# Designing a minibinder for an Acinetobacter helix-turn-helix transcriptional regulator

Target sequence: MTYKDEFFPLEGTLFLEKCAALIKEERLSRKLRQQDICEMVNISLSTFKRLEQASPKVELGSFIKVLWYLNILDDISKVLPTPNKDIDSQRVRLKKISWEDF

Starting minibinder: HSEEEEEERRRRLQRQMRSFLRRYRRRLRRSRSPEEERERQERQIRRYERAIPKLSIEELEAFERLFASILQ

Computed backbone of the complex, before any changes:
Amino acid sequence: MTYKDEFFPLEGTLFLEKCAALIKEERLSRKLRQQDICEMVNISLSTFKRLEQASPKVELGSFIKVLWYLNILDDISKVLPTPNKDIDSQRVRLKKISWEDF
Amino acid sequence: HSEEEEEERRRRLQRQMRSFLRRYRRRLRRSRSPEEERERQERQIRRYERAIPKLSIEELEAFERLFASILQ
């Protein structure tokens, strides 16, 4: 068996494994096939399978779309601090979207 | 840029987001997802629709990029 070692940080691996587990658990709790989500957010089934296998090579947009569809992304975003550093006068500060106002 | 140009850009982005949400809803109605999931997604779509008047230009641009990727 040939192993190709690509460097990836340990904390990243653990994060992806946790996300993969949450994705699978939420999908199954909603009684969804992988294909059901793929059709809604326009990703291939092979891409989705790699997400649930915690692959670090999945395109970021695909990862985010699945987290968004399953409402996991909002929980993650809530724990991130709002950027408030003054970089210069021409930059626009990021504003957090409040899901509680929906 | 002028106030008038900025307001026209906001209105254009709002119309684009409404168009994306209509297409996403159409896809949802044709899906084979369970009824509970379709209802959950419909509630989410309605939340986005109600949010549109409250979003900044930057937030509208962010949603445009997300929905374009979803609907391709």
């Amino acid at each position: 068996m040939t192993y190709k070692d690509e460097f990836f940080p340990l904390e990243g691996t653990l994060f992806l494994e946790k996300c993969a587990a949450l994705i699978k658990e939420e999908r199954l709790s909603r009684k969804l096939r992988q294909q059901d989500i793929c059709e809604m957010v326009n990703i291939s089934l092979s891409t989705f399978k790699r997400l649930e296998q915690a692959s670090p090579k999945v395109e970021l947009g695909s990862f985010i779309k699945v987290l968004w569809y399953l409402n996991i992304l909002d929980d993650i975003s809530k724990v991130l601090p709002t950027p408030n550093k003054d970089i210069d006068s021409q930059r626009v500060r990021l504003k957090k979207i409040s899901w509680e106002d929906f | 840029h002028s106030e008038e140009e900025e307001e026209e850009r906001r209105r254009r982005l709002q119309r684009q987001m409404r168009s994306f949400l209509r297409r996403y809803r159409r896809r949802l109605r044709r899906s084979r997802s369970p009824e509970e999931e379709r209802e959950r997604q419909e509630r989410q779509i309605r939340r986005y629709e109600r949010a549109i008047p409250k979003l900044s230009i930057e937030e509208l641009e962010a949603f445009e990029r997300l929905f374009a990727s979803i609907l391709q």

All structures and binding effects here are predictions drawn from computer models of the interface, not measurements.

## Helix 2 and the target's Arg30 and tail

The first candidate makes the replacement R40T in the binder's helix 2, and recognition of the target is predicted to deteriorate sharply. The binder's Arg40 packs against the target's Arg30 despite their shared positive charge, whereas threonine hardly reaches it. The lost packing may matter more than the relieved repulsion. The starting sequence remains the working design.

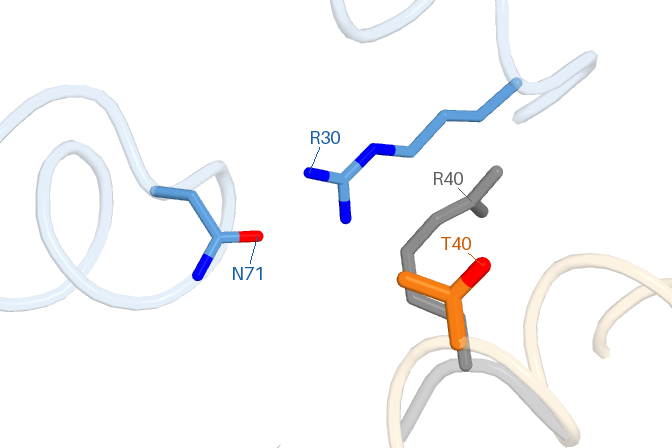
R40T near the target's Arg30 and Asn71, with the old side chain gray, the new one orange and target residues blue. Dashes in these pictures mark polar contacts in a single prediction; the text follows the consensus of the predictions, so the two can differ.

Modeling suggests that, upon K54H, the binder gains affinity. Lys54, in helix 2, has no stable partner, but histidine rests against Phe102, the target's last residue. The binder's Arg50 also gains packing and a backbone hydrogen bond with Phe102, and its Ala51 meets the target's Trp99. Engaging this aromatic tail plausibly explains the gain, and K54H joins the working design.

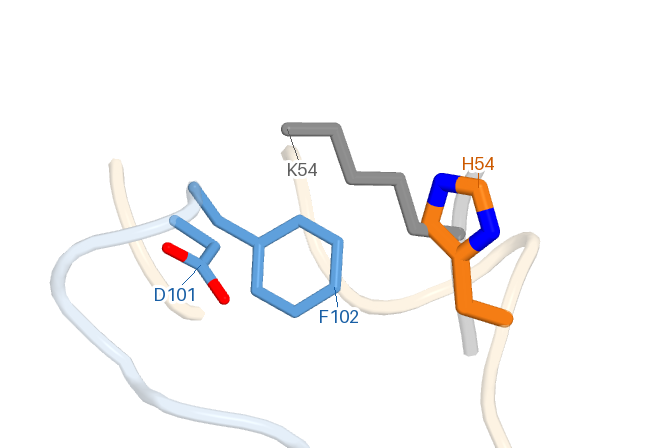
K54H beside the target's Asp101 and Phe102.

## Around the target's Met40, Trp68 and Tyr69

It would seem that Y24V leaves predicted affinity far lower. Tyr24, in the binder's helix 1, lies against both Met40 and Trp68 of the target. Valine is probably too short to span them, although the variant yields no reliable complex to inspect. Tyr24 stays.

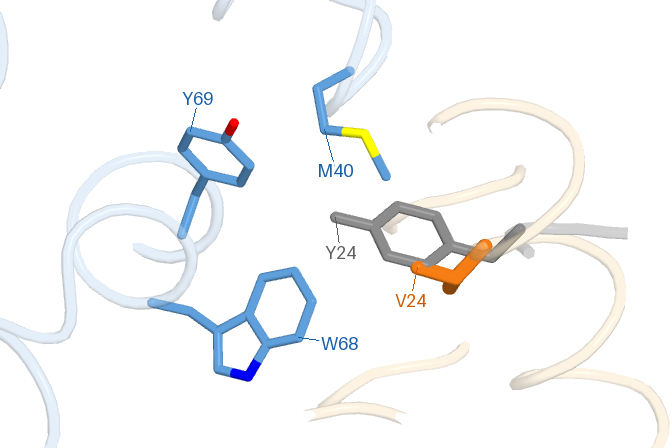
Y24V with the target's Met40, Trp68 and Tyr69.

The next candidate combines L28F in helix 1 with E37M and Y48F in helix 2. It is computed to be much the weaker binder, with no dependable placement on the target. In the working design, Leu28 touches the target's Met40, and Tyr48 hydrogen-bonds to its Trp68 while packing on Trp68 and Trp99. The binder's Glu37 forms a salt bridge with Arg30, hydrogen-bonds to Tyr69 and leans on Leu32 and Tyr69. Methionine and phenylalanine cannot reproduce those polar bonds, but the blame cannot be divided among the replacements. None is kept.

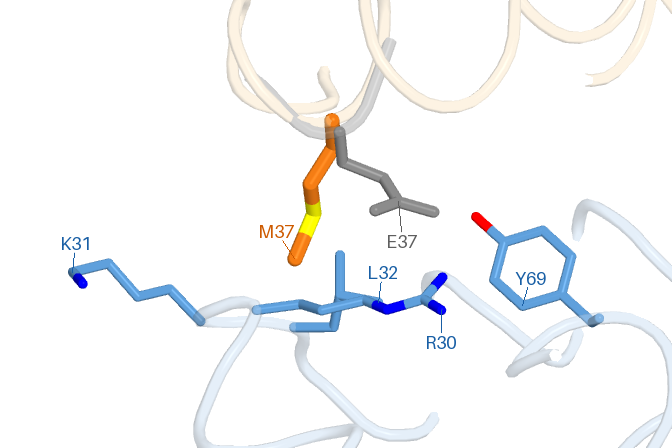
E37M with the target's Arg30, Lys31, Leu32 and Tyr69, the variant laid onto the earlier design's pose.

There is reason to expect that R40E makes binding much weaker. Glutamate looks like a natural partner for the target's Arg30, yet it forms no lasting contact. The binder's Glu37 also loses its packing on Tyr69, and its Tyr48 and Ala51 lose Trp99. As with threonine, the inference is that arginine's long reach counts for more than its charge. Arg40 is retained.

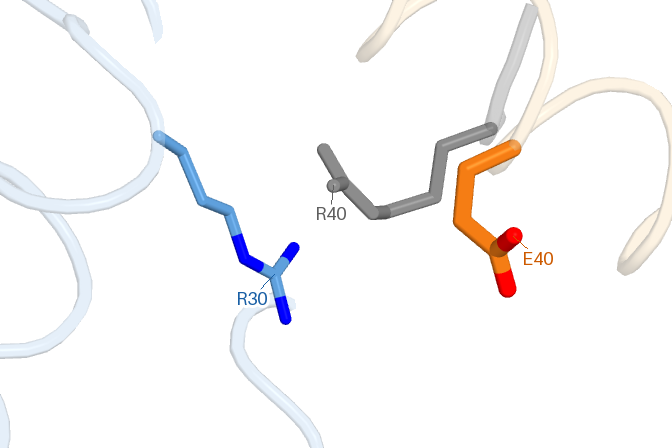
R40E next to the target's Arg30.

Should Y48F be made together with F63L and L66Q in helix 3, predicted recognition deteriorates greatly. The binder's Tyr48 and Leu66 both contact the target's Trp68, and neither replacement does. Instead, Phe48 packs on the tail's Trp99 and Phe102, and Gln66 hydrogen-bonds to the Ile97 backbone. Position 63 trades Trp99 for Ile97, Ser98 and Phe102, while the binder's Arg50 and Ala51 lose their tail contacts. The new contacts apparently cannot compensate for leaving Trp68, and the whole set is dropped.

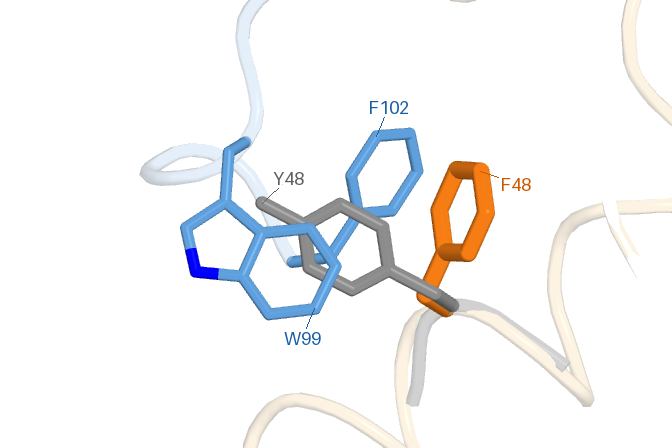
Y48F with the target's Trp99 and Phe102, the old binder laid onto the new pose.

## The binder's loop and the helices beside it

Modeling suggests that, upon R32N, the binder keeps about the same affinity. Arg32, in the loop after helix 1, sits near the target's like-charged Arg33, which neutral asparagine only grazes. The binder's Ile70 also loses its packing on the target's Lys65. Removing a repulsion brings no evident net benefit, so the working design is unchanged.

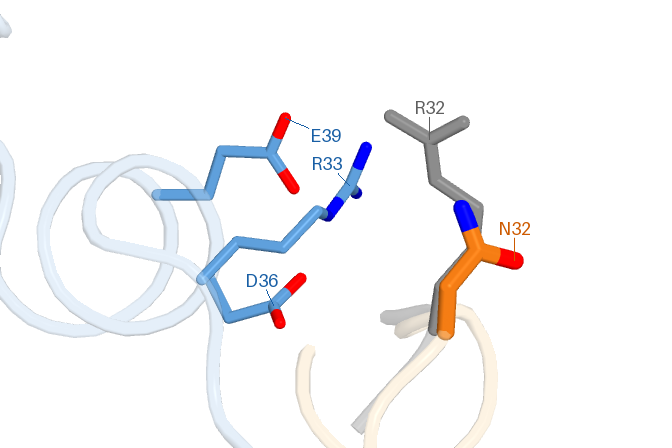
R32N near the target's Arg33, Asp36 and Glu39.

It would seem that Y24E leaves modeled affinity far lower. The ring that covers the target's Met40 and Trp68 gives way to a charged group, and no convincing complex emerges. That both valine and glutamate fare badly suggests this site needs a broad, largely nonpolar side chain. The replacement is discarded.

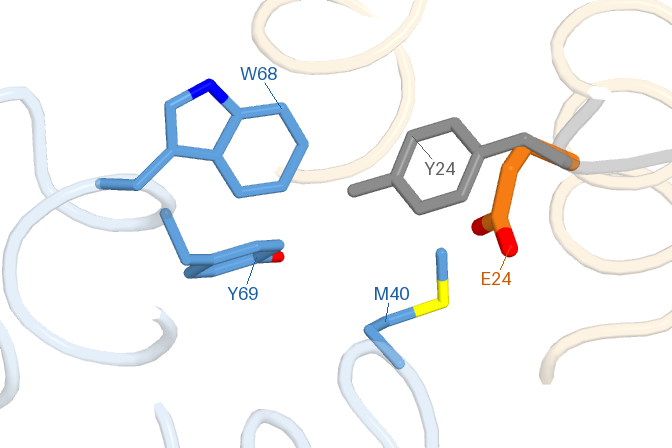
Y24E with the target's Met40, Trp68 and Tyr69, the variant laid onto the earlier design's pose.

The S33Y candidate is predicted to bind far more weakly than the working design. Ser33, in the binder's loop, just brushes the target's Leu32 and Asp36. A rigid tyrosine ring may not fit there, but without a trustworthy pose this remains a guess. Tyrosine is not adopted.

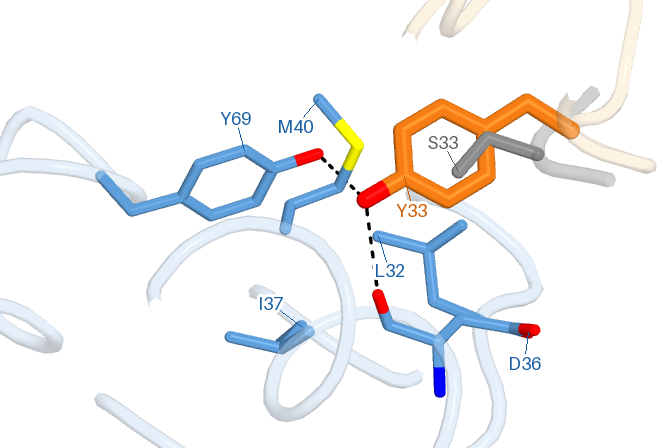
S33Y among the target's Leu32, Asp36, Ile37, Met40 and Tyr69.

There is reason to expect that L28F, on its own, makes binding much weaker. Phenylalanine still touches the target's Met40, as leucine does, but the binder's Glu37 no longer packs on Tyr69. The bulkier ring may disturb the neighboring fit. Leu28 stays, and this replacement alone could account for the poor showing of the earlier combination containing it.

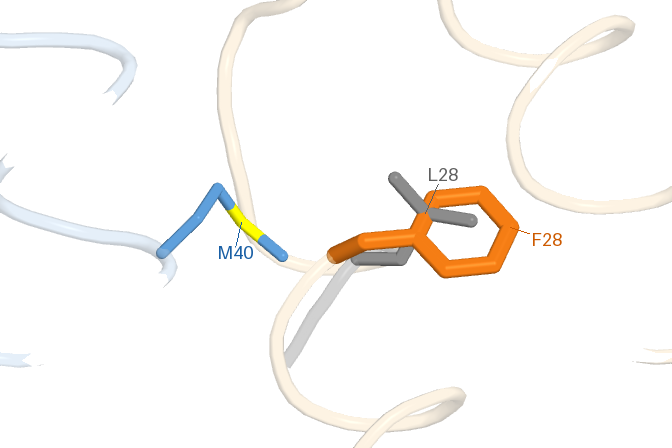
L28F against the target's Met40.

## Facing the target's tail and away from the interface

Should A51Y be made, recognition is predicted to deteriorate. Ala51, in the binder's helix 2, nestles against the target's Trp99 and Phe102, while tyrosine finds no consistent partner. The binder's Tyr48 and Arg50 lose their hold on the tail too. A small side chain probably leaves room for the tail to approach, and alanine is kept.

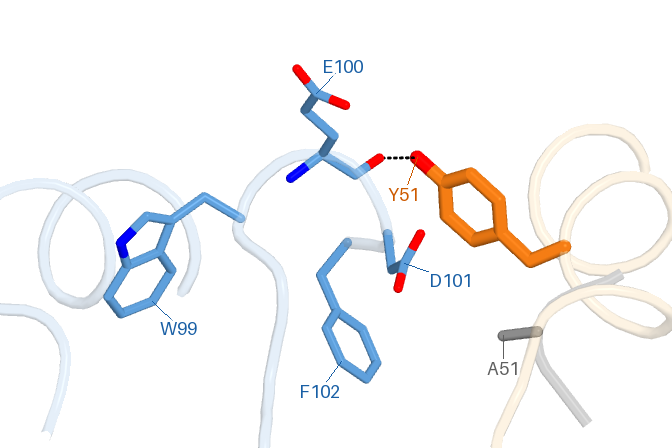
A51Y with the target's Trp99, Glu100, Asp101 and Phe102.

Modeling suggests that, upon F20D, the binder gains affinity. Neither side chain at this helix 1 position makes regular contact with the target. Elsewhere, the binder's Ser69 loses a backbone hydrogen bond to the target's Lys65, and its Ile70 stops packing on that lysine. The contacts do not explain the gain. F20D enters the working design alongside K54H.

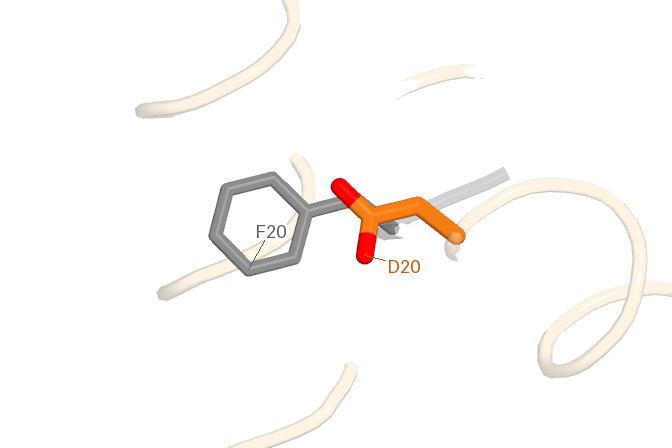
F20D, with no target residue close enough to be drawn.

## Helix 3 and the loop

It would seem that I70D leaves predicted affinity far lower. Ile70, near the end of the binder's helix 3, packs on the target's Val41 and Trp68. Aspartate exchanges these for packing and a salt bridge with Lys65. The binder also loses hydrogen bonds from Arg27 to Glu39 and from Ser69 to Asn42, along with Pro34's contact with Lys31. An ion pair appears to be a poor substitute for nonpolar packing here, so Ile70 remains.

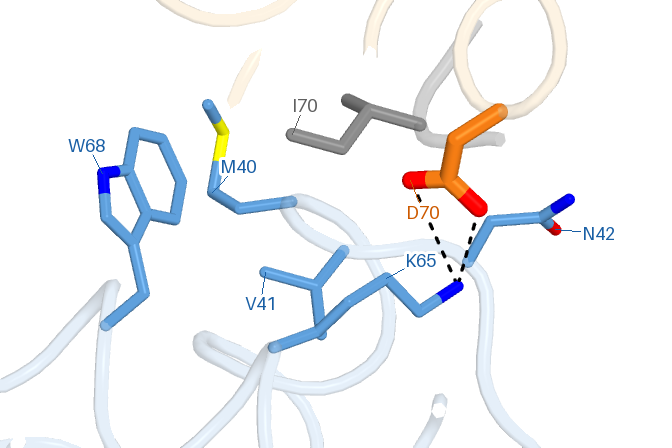
I70D with the target's Met40, Val41, Asn42, Lys65 and Trp68.

The candidate carrying P34Y, H54Y and I70M is computed to be a far weaker binder and has no credible docked arrangement. In the working design, the loop's Pro34 rests on the target's Lys31 and Leu32, His54 now only skims the target's Lys95, and Ile70 meets Val41 and Trp68. Losing proline's rigidity or isoleucine's branched shape could matter, but the effects cannot be separated. All are set aside.

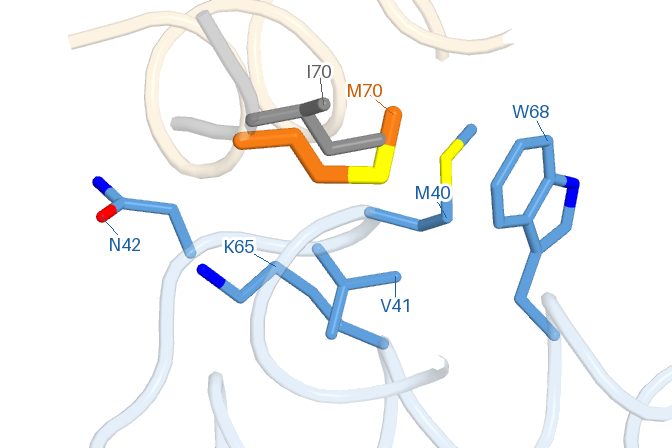
I70M with the target's Met40, Val41, Asn42, Lys65 and Trp68.

There is reason to expect that S33L, A62G and F63M together make binding stronger. Where the binder's Ser33 scarcely meets the target, leucine packs on Asp36 and Met40, though its neighbor Pro34 loses Lys31. Helix 3 positions 62 and 63 have no persistent target contact immediately before or after. Leucine may fill a space that tyrosine cannot fit, but no candidate tests it alone. All three replacements pass into the working design.

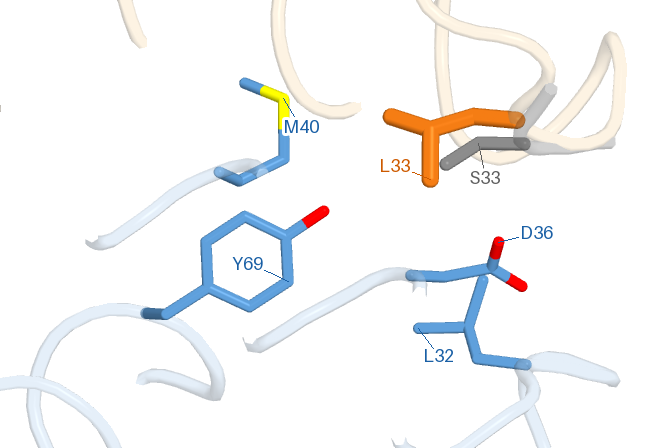
S33L with the target's Leu32, Asp36, Met40 and Tyr69.

Should Y24Q, E37Q and I70F be made together, predicted recognition deteriorates steeply, and the model finds no secure pose. The binder gives up the ring lying on the target's Met40 and Trp68, the charge paired with Arg30, and the isoleucine fitted against Val41 and Trp68. Any of these might be responsible, and none of the replacements is carried forward.

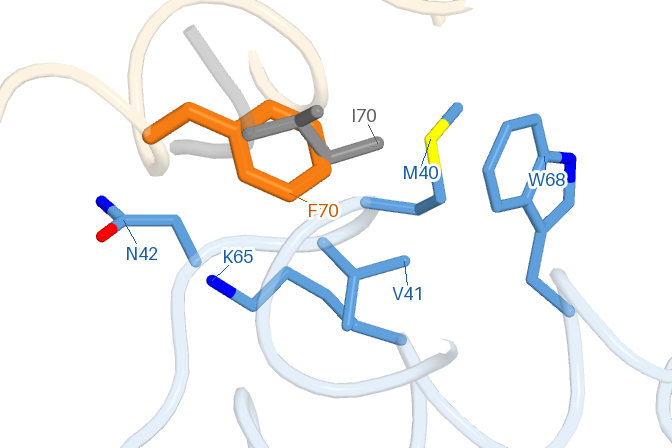
I70F with the target's Met40, Val41, Asn42, Lys65 and Trp68, the variant laid onto the earlier design's pose.

## What the target asks of a binder

The best design carries F20D, S33L, K54H, A62G and F63M. It is predicted to bind far better than the starting sequence, through a confidently modeled interface.

Final sequence: HSEEEEEERRRRLQRQMRSDLRRYRRRLRRSRLPEEERERQERQIRRYERAIPHLSIEELEGMERLFASILQ

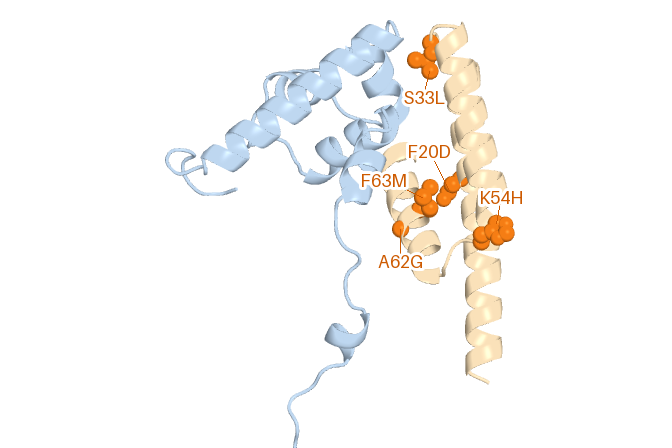
The whole final complex, with the target pale blue, the binder pale orange and side chains that differ from the start as orange spheres.

The predictions favor nonpolar coverage of the target's Met40 and Trp68. The binder's Tyr24 spans both, with Arg27, Leu28 and Leu33 around Met40, and Tyr48, Leu66, Phe67 and Ile70 around Trp68. Position 24 appears to need a broad ring, position 28 leucine rather than phenylalanine, and position 70 a hydrophobic side chain that also reaches the target's Val41.

Polar contacts complete this surface. The binder's Glu37 engages Arg30 and Tyr69, Tyr48 hydrogen-bonds to Trp68, Arg27 to the Met40 backbone, and Ser69 to Asn42 and Lys65. Glu37 and Tyr48 are replaced only in combinations, so their individual importance is less certain. The models also prefer arginine at binder position 40, despite the like charge opposite. Contacts with the target's tail do not persist in the final complex, making them a doubtful foundation.

The predictions argue against aromatic rings at binder positions 28, 33 and 51, against shrinking or charging position 24, and against sacrificing established packing at positions 40 and 70 for a seemingly better charge match.